Designing a nanobody against a bacterial ArsR-type protein

The target is a bacterial protein with an ArsR-type helix-turn-helix domain, a fold common in DNA-binding regulators. The site is a mostly helical surface that mixes hydrophobic, polar and charged side chains.

Target sequence: MTKKIAKSSKQTKEIYQRNAEIYKLLANPIRLEILDILKDREVSLDELSERVGIRKPNTSQHLAILRYLKVVTVRKEGQKAFYKIVDKRITEPSKILQKLWGNKSF

Starting nanobody: QVQLQESGGGLVQAGGSLRLSCVASGRTLGKTEDVWFRQAPGKERKFVAAIVGSSTRYAESVKGRFTISRDNAKNTVHLQMNSLKPEDTAVYYCHSFTFSTRGEYWGKGTQVTVSS

Computed backbone of the complex, before any changes:
Amino acid sequence: MTKKIAKSSKQTKEIYQRNAEIYKLLANPIRLEILDILKDREVSLDELSERVGIRKPNTSQHLAILRYLKVVTVRKEGQKAFYKIVDKRITEPSKILQKLWGNKSF
Amino acid sequence: QVQLQESGGGLVQAGGSLRLSCVASGRTLGKTEDVWFRQAPGKERKFVAAIVGSSTRYAESVKGRFTISRDNAKNTVHLQMNSLKPEDTAVYYCHSFTFSTRGEYWGKGTQVTVSS
Repeated sequence: MTKKIAKSSKQTKEIYQRNAEIYKLLANPIRLEILDILKDREVSLDELSERVGIRKPNTSQHLAILRYLKVVTVRKEGQKAFYKIVDKRITEPSKILQKLWGNKSF
Repeated sequence: QVQLQESGGGLVQAGGSLRLSCVASGRTLGKTEDVWFRQAPGKERKFVAAIVGSSTRYAESVKGRFTISRDNAKNTVHLQMNSLKPEDTAVYYCHSFTFSTRGEYWGKGTQVTVSS
């Protein structure tokens, strides 16, 4: 019990540290919106840029961060890039917050 | 309007150091996320480092060698690059996101060339 608890506690703290680093990079409204758009289907860079309302170079930079986090992948087709969410469940915390807060602001 | 200007690039020998700066002209309102990206010839732009307040993040390939910092009084973000390698050769871009306005700003980049 004591040995198993100590090992589990150390591994759990390292997992919390890693997850916190991931959450900090997800904590951007543009990136949360991109993930929400991608939850249902693969989407081109052009369409993502239009839907989030920012220019393609900026959209591409947010996508580079999401690819670094390994929460999206890219597929190239000619000169076009298409993005896909790795696991749409990454968007579930946002849904939970929407249920708790609705349209209220801080 | 806010404009970003990168500086500090150049030619350096492997093992050397460079310090990049990204200066925002104009007033930024409130908290920002500042990110360095790099793009090598023929490759896609890649994440290098990010800072929000005191919280920093690094790509694995630069961890331990690069340090991102922000001087709020001077509206400047720095990237200290130590132990440079030829694979660090790229154009480095800074990007700033302002949380309160959702404003996005970027610079035109600065070239870093690391010779072996």

All structures and binding changes here come from computer prediction, with nothing measured at the bench. Residues are numbered sequentially along each chain, not by an antibody scheme. The nanobody meets the site with its three variable loops (CDR1, CDR2 and CDR3) and its framework. Each mutant is made from the current lead, the best design so far, and compared with it. Substitutions are always in the nanobody.

1. What does changing phenylalanine 97 to isoleucine do? The mutant scores far below the starting design. In CDR3, Phe97 lies against target Asn28, Pro29 and Ile30, whereas with isoleucine the nanobody finds no reliable placement. Both residues are hydrophobic, so the ring's broad, flat shape may be what counts.

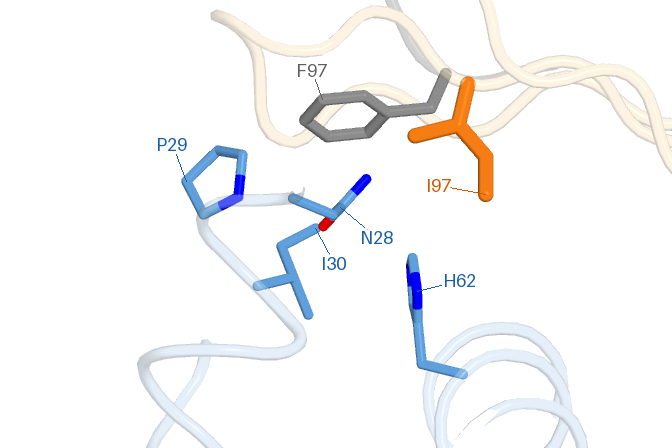
Phenylalanine 97 to isoleucine near target Asn28, Pro29 and Ile30, with the old side chain gray, the new one orange and target residues blue. Dashes in these pictures mark polar contacts in a single prediction; the discussion ignores those that don't recur across predictions.

2. How does alanine 59 to glycine fare? It scores level with the current lead, which stays. This CDR2 position only grazes target Tyr68 with either residue, so the methyl group seems to contribute little.

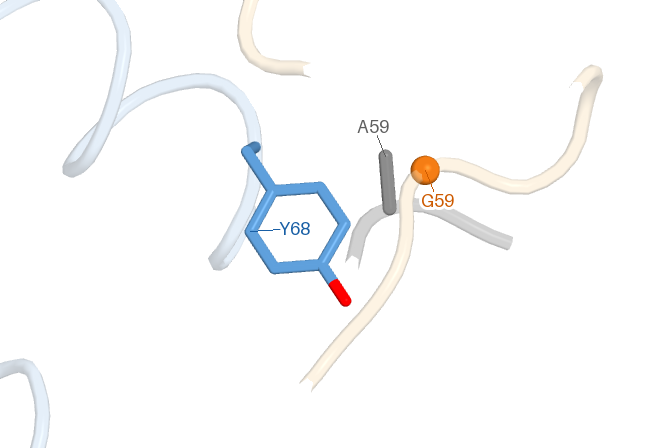
Alanine 59 to glycine near target Tyr68.

3. What follows from arginine 57 to methionine? The substitution is predicted to boost binding, and the mutant becomes the current lead. Arg57 in CDR2 hydrogen-bonds to the backbone of target Glu21 and rests against Glu21 and Leu25. Methionine gives up the bond, keeps the packing and also reaches target Lys24. A long, uncharged side chain plausibly suits leucine and the hydrocarbon stems of its charged neighbours.

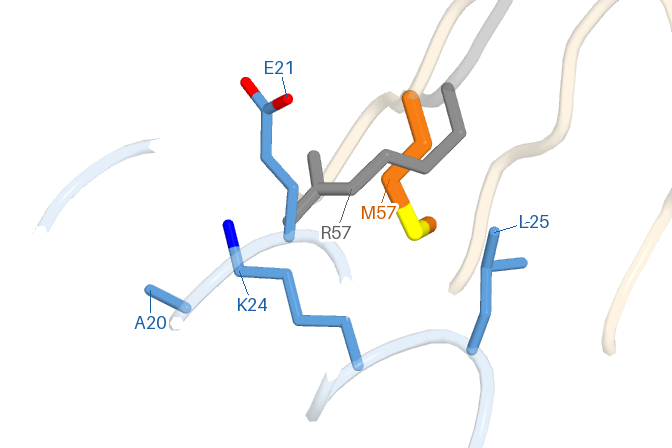
Arginine 57 to methionine among target Glu21, Lys24 and Leu25.

4. What is the effect of valine 35 to arginine? Predicted binding is greatly diminished. Val35 in CDR1 sits against target Ile65, and the mutant yields no trustworthy complex. A long, charged side chain probably fits poorly into this small hydrophobic contact.

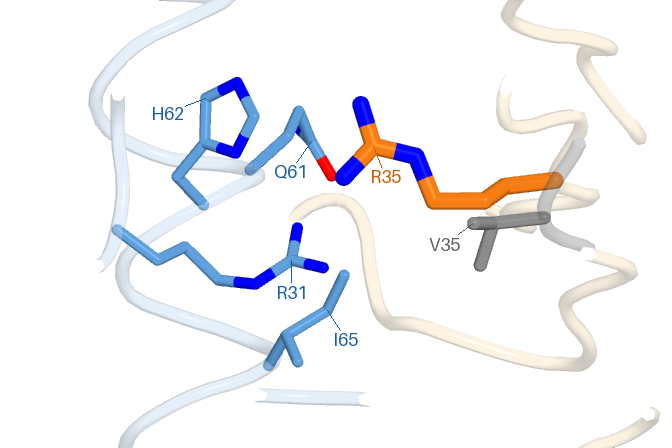
Valine 35 to arginine near target Arg31, Gln61, His62 and Ile65.

5. How do serine 55 to tryptophan and glutamate 104 to serine perform together? The mutant scores below the current lead. In CDR2, tryptophan touches target Lys24 just as serine does. In CDR3, Ser104 keeps glutamate's contact with target Asn58 and its hydrogen bond to His62, and adds a backbone bond to Asn58. Packing against His62 passes to nanobody Phe97. These contacts do not explain the drop, and neither substitution can be singled out.

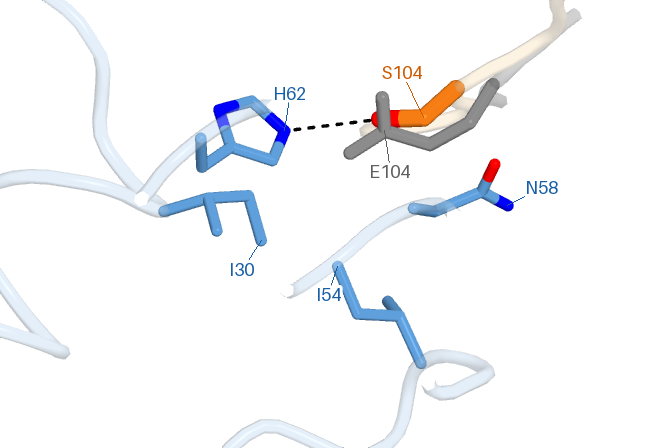
Glutamate 104 to serine near target Ile30, Asn58 and His62.

6. What comes of phenylalanine 97 to arginine? It is predicted to diminish binding. Arginine still meets target Asn28 and Pro29 but loses Ile30, and the nanobody shifts. Its framework gains contacts with target Gln61 and Lys76, while Ser55 leaves target Lys24 and Tyr58 loses its backbone bond to target Tyr68. Arginine's flat tip may be a partial stand-in for the ring.

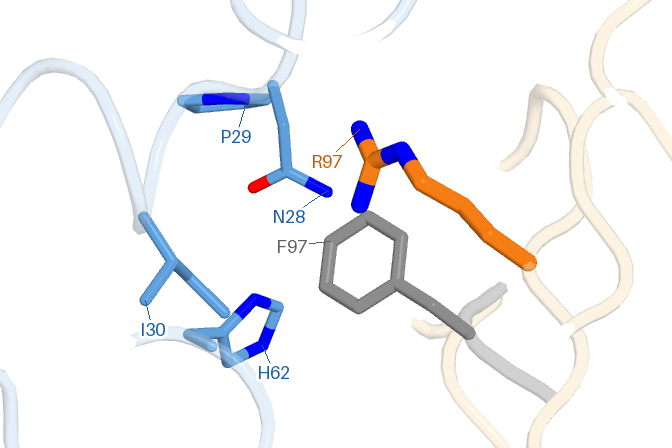
Phenylalanine 97 to arginine beside target Asn28, Pro29 and Ile30.

7. What happens with alanine 50 to glycine plus arginine 102 to isoleucine? The pair scores far below the current lead. Ala50 in CDR2 brushes target Leu25, and Arg102 in CDR3 leans on target Pro29. The mutant has no dependable binding position. Added backbone flexibility or a shorter reach toward Pro29 could each be responsible.

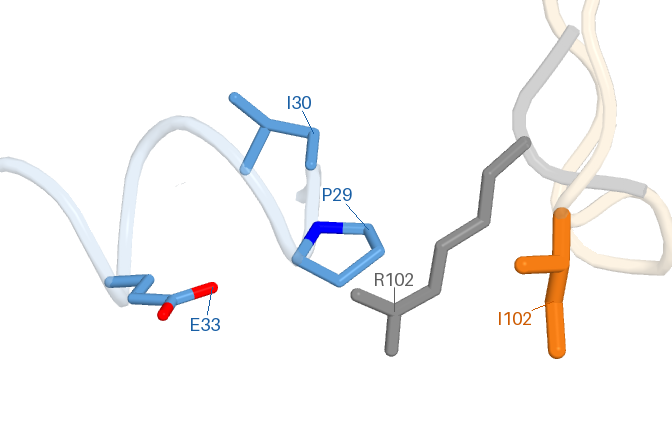
Arginine 102 to isoleucine near target Pro29, Ile30 and Glu33.

8. Where do glutamate 33 to aspartate and serine 55 to threonine leave the design? They are predicted to diminish binding sharply. Nanobody Glu33 in CDR1 forms a salt bridge with target Arg31 and a hydrogen bond with Asn28, while Ser55 touches target Lys24. No convincing complex emerges for the mutant. Aspartate keeps the charge but may be too short for these partners, although threonine could share the blame.

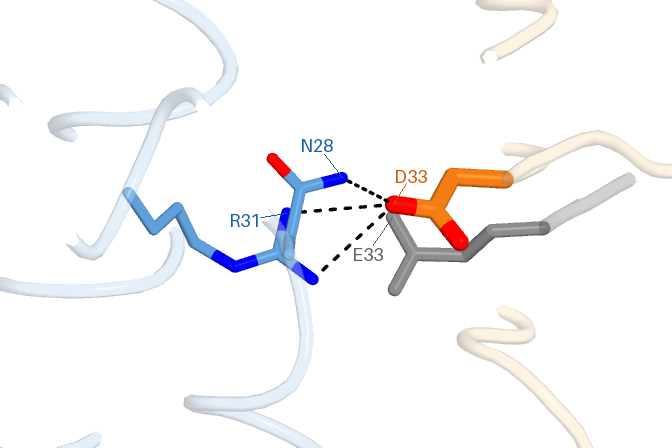
Glutamate 33 to aspartate beside target Asn28 and Arg31.

9. How does tyrosine 58 to proline compare? This mutant scores above the current lead and replaces it. Tyr58 in CDR2 hydrogen-bonds to target Tyr68 through its backbone. Proline makes only glancing contact there, but nanobody Glu60 now forms a backbone bond to Tyr68. The nanobody's tyrosine ring appears dispensable, and proline may help by stiffening this stretch.

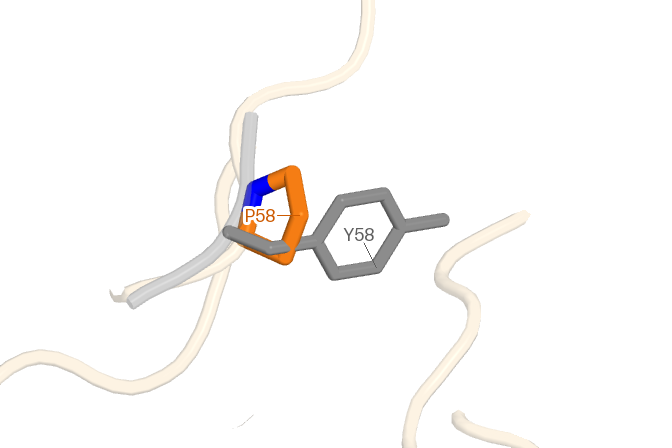
Tyrosine 58 to proline, with no target residue close enough to draw.

10. What does serine 55 to proline do? The mutant scores below the current lead. Both residues touch target Lys24, so the contacts offer no explanation. Proline may restrict the CDR2 turn unfavorably.

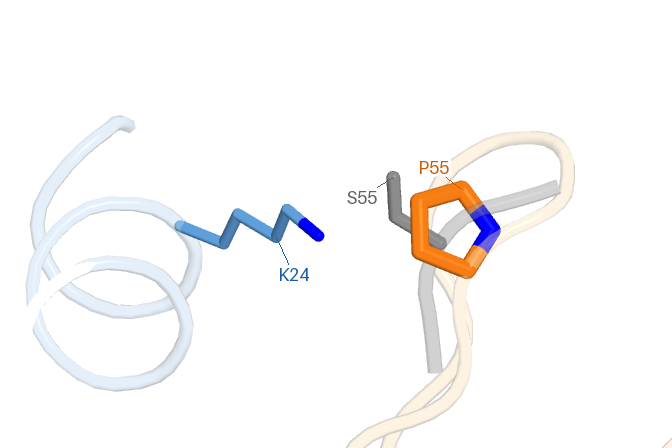
Serine 55 to proline beside target Lys24.

11. What is the result of alanine 59 to tyrosine? Binding is predicted to diminish. Ala59 now rests on target Tyr68, as does its replacement. Nanobody Met57 gains target Ile22 and Tyr68, and Pro58 forms a backbone bond to Tyr68. However, nanobody Glu33 loses its bond to target Asn28, and nanobody His95 stops packing on target Gln61. The larger ring may improve the local fit at a cost elsewhere.

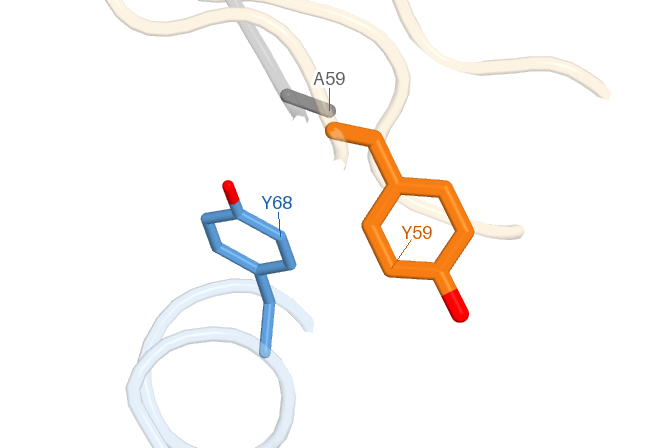
Alanine 59 to tyrosine beside target Tyr68.

12. How do methionine 57 to tyrosine and arginine 102 to tryptophan fare together? They are predicted to boost binding, and both pass into the current lead. Tyr57 keeps methionine's contacts with target Glu21 and Leu25, reaches Tyr68 and hydrogen-bonds to the Glu21 backbone. Trp102 replaces arginine against target Pro29, and aromatic rings often stack well on proline. Nanobody Glu33 trades its bond to target Asn28 for contact with Leu25, one of several rearrangements. Either new ring, or both, could account for the gain.

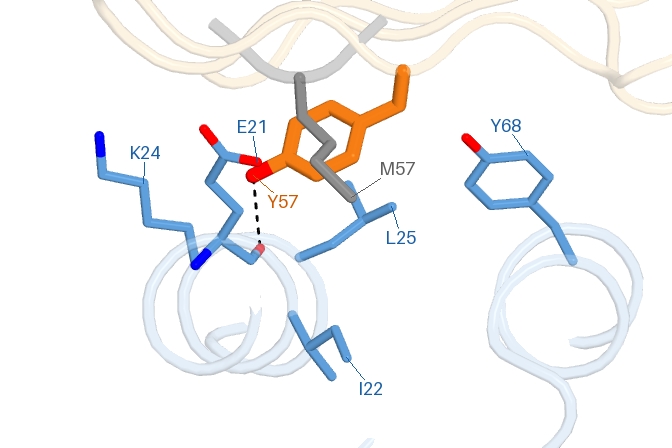
Methionine 57 to tyrosine among target Glu21, Lys24, Leu25 and Tyr68.

13. What follows from tyrosine 57 to asparagine? The mutant scores below the current lead. Asparagine keeps the bond to the target Glu21 backbone and touches Lys24 and Leu25, but no longer packs on Glu21 or Tyr68. Nanobody Pro58 also loses its bond to target Tyr68. Together with methionine's earlier gain, this suggests that uncharged bulk matters more here than the Glu21 hydrogen bond.

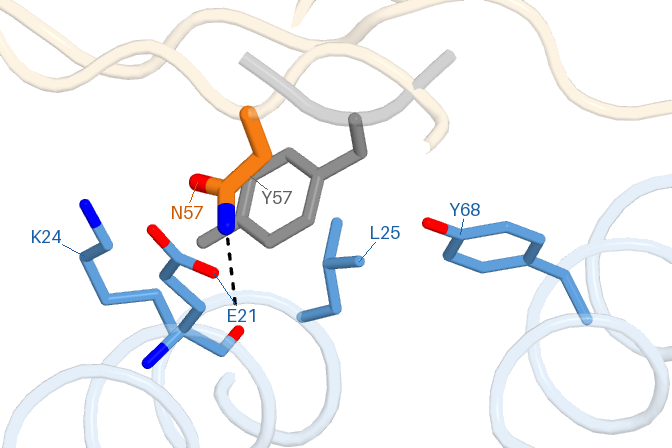
Tyrosine 57 to asparagine among target Glu21, Lys24, Leu25 and Tyr68.

14. What comes of valine 35 to isoleucine with phenylalanine 99 to serine? The mutant scores far below the current lead. Isoleucine sits more fully against target Ile65, which valine now only skims. In CDR3, Phe99 rests on target Ala27, whereas serine makes no lasting contact. Nanobody Glu104 also loses a bond to target Asn28. Removing the ring is a plausible cause, but crowding by isoleucine cannot be excluded.

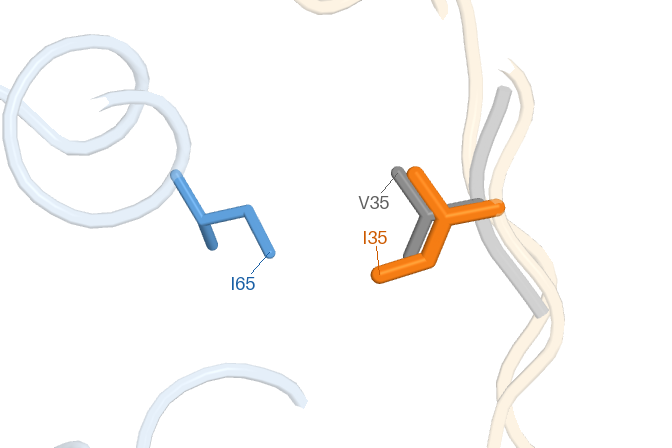
Valine 35 to isoleucine beside target Ile65.

15. What is the effect of phenylalanine 97 to aspartate? It is predicted to diminish binding greatly. Phe97 covers target Asn28 and Pro29 in the current lead, and the mutant cannot be placed with confidence. A short, charged side chain probably leaves that surface uncovered and is costly to bury.

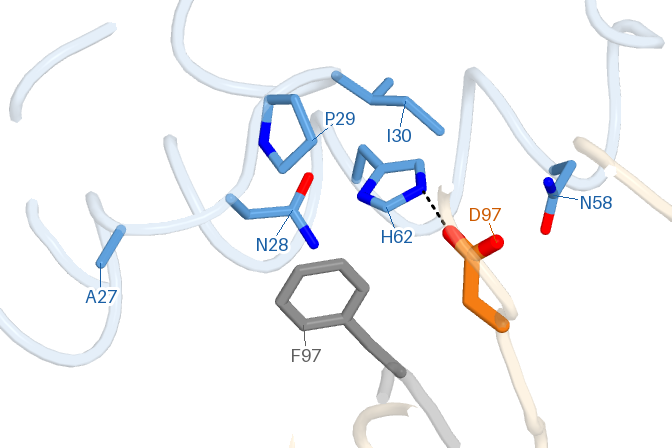
Phenylalanine 97 to aspartate near target Ala27, Asn28, Pro29 and Ile30.

16. How does phenylalanine 97 to asparagine perform? It scores far below the current lead. With the ring gone from target Asn28 and Pro29, there is again no reliable complex. Asparagine is neutral, so negative charge alone is unlikely to explain the aspartate result.

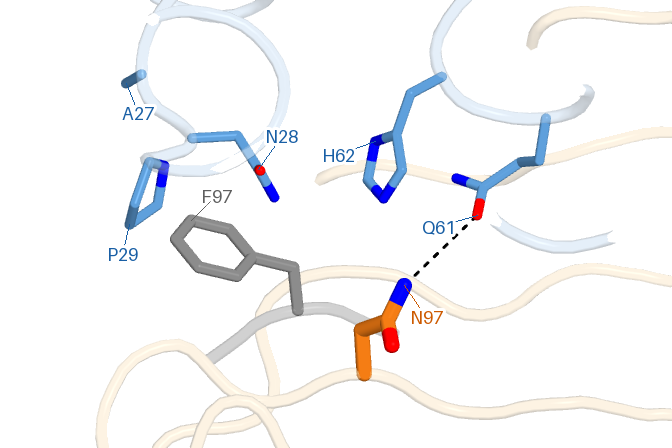
Phenylalanine 97 to asparagine near target Ala27, Asn28 and Pro29.

17. What happens with serine 54 to tyrosine plus phenylalanine 97 to methionine? Predicted binding is strongly diminished. Ser54 in CDR2 grazes target Lys24, while tyrosine finds no steady partner. Met97 keeps target Asn28 but loses Pro29, and other nanobody contacts with target Leu25, Ile30 and Gln61 disappear. This fits a need for the ring at 97, though Tyr54 may contribute.

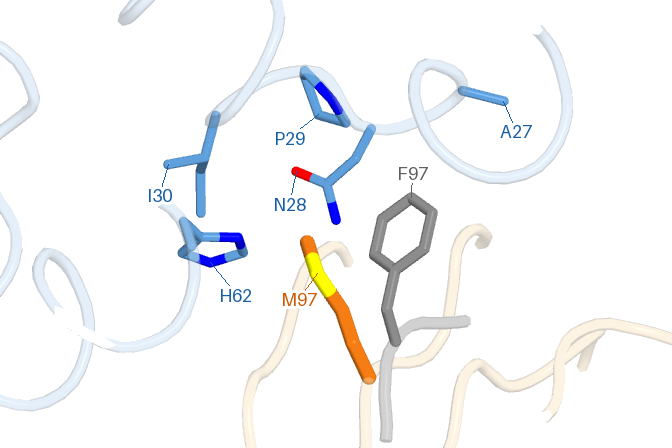
Phenylalanine 97 to methionine near target Asn28, Pro29 and Ile30.

The best design is mutant 12, which differs from the start by arginine 57 to tyrosine, tyrosine 58 to proline and arginine 102 to tryptophan. It scores far above the starting design, and its predicted interface is moderately confident.

Final nanobody: QVQLQESGGGLVQAGGSLRLSCVASGRTLGKTEDVWFRQAPGKERKFVAAIVGSSTYPAESVKGRFTISRDNAKNTVHLQMNSLKPEDTAVYYCHSFTFSTWGEYWGKGTQVTVSS

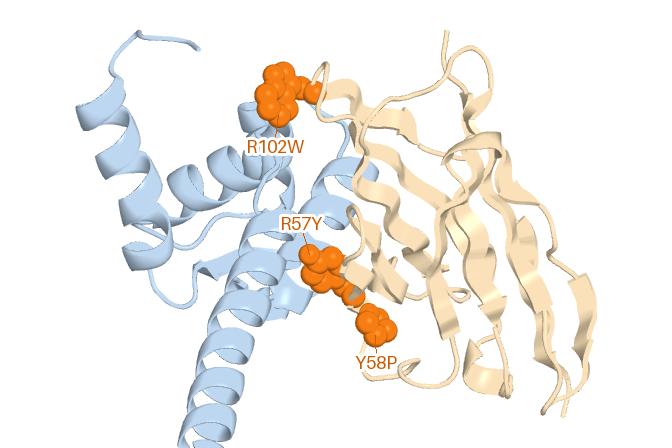
The final complex, with the target pale blue, the nanobody pale orange and the side chains that differ from the start as orange spheres.

The predictions favor aromatic rings over the target's Ala27 to Pro29 loop region. Nanobody Phe97 has the clearest support, since every replacement tried lowers predicted binding. Phe99 and Trp102 flank it, though neither position is tested alone. Over target Glu21, Leu25 and Tyr68, the predictions favor a large, uncharged side chain at nanobody position 57, followed by proline at 58.

Polar contacts complete the modelled interface. Nanobody Glu33 pairs with target Arg31, Glu44 with target Arg67 and Lys76, and Glu104 with target Asn28 and His62. Framework Phe37 and Phe47, never varied here, cover target Ile65.

The predictions favor keeping serine at nanobody position 55, valine at 35 and a small residue at 59. They argue against arginine facing target Ile65, proline at 55, a short polar residue at 57 and, above all, giving up the ring at 97.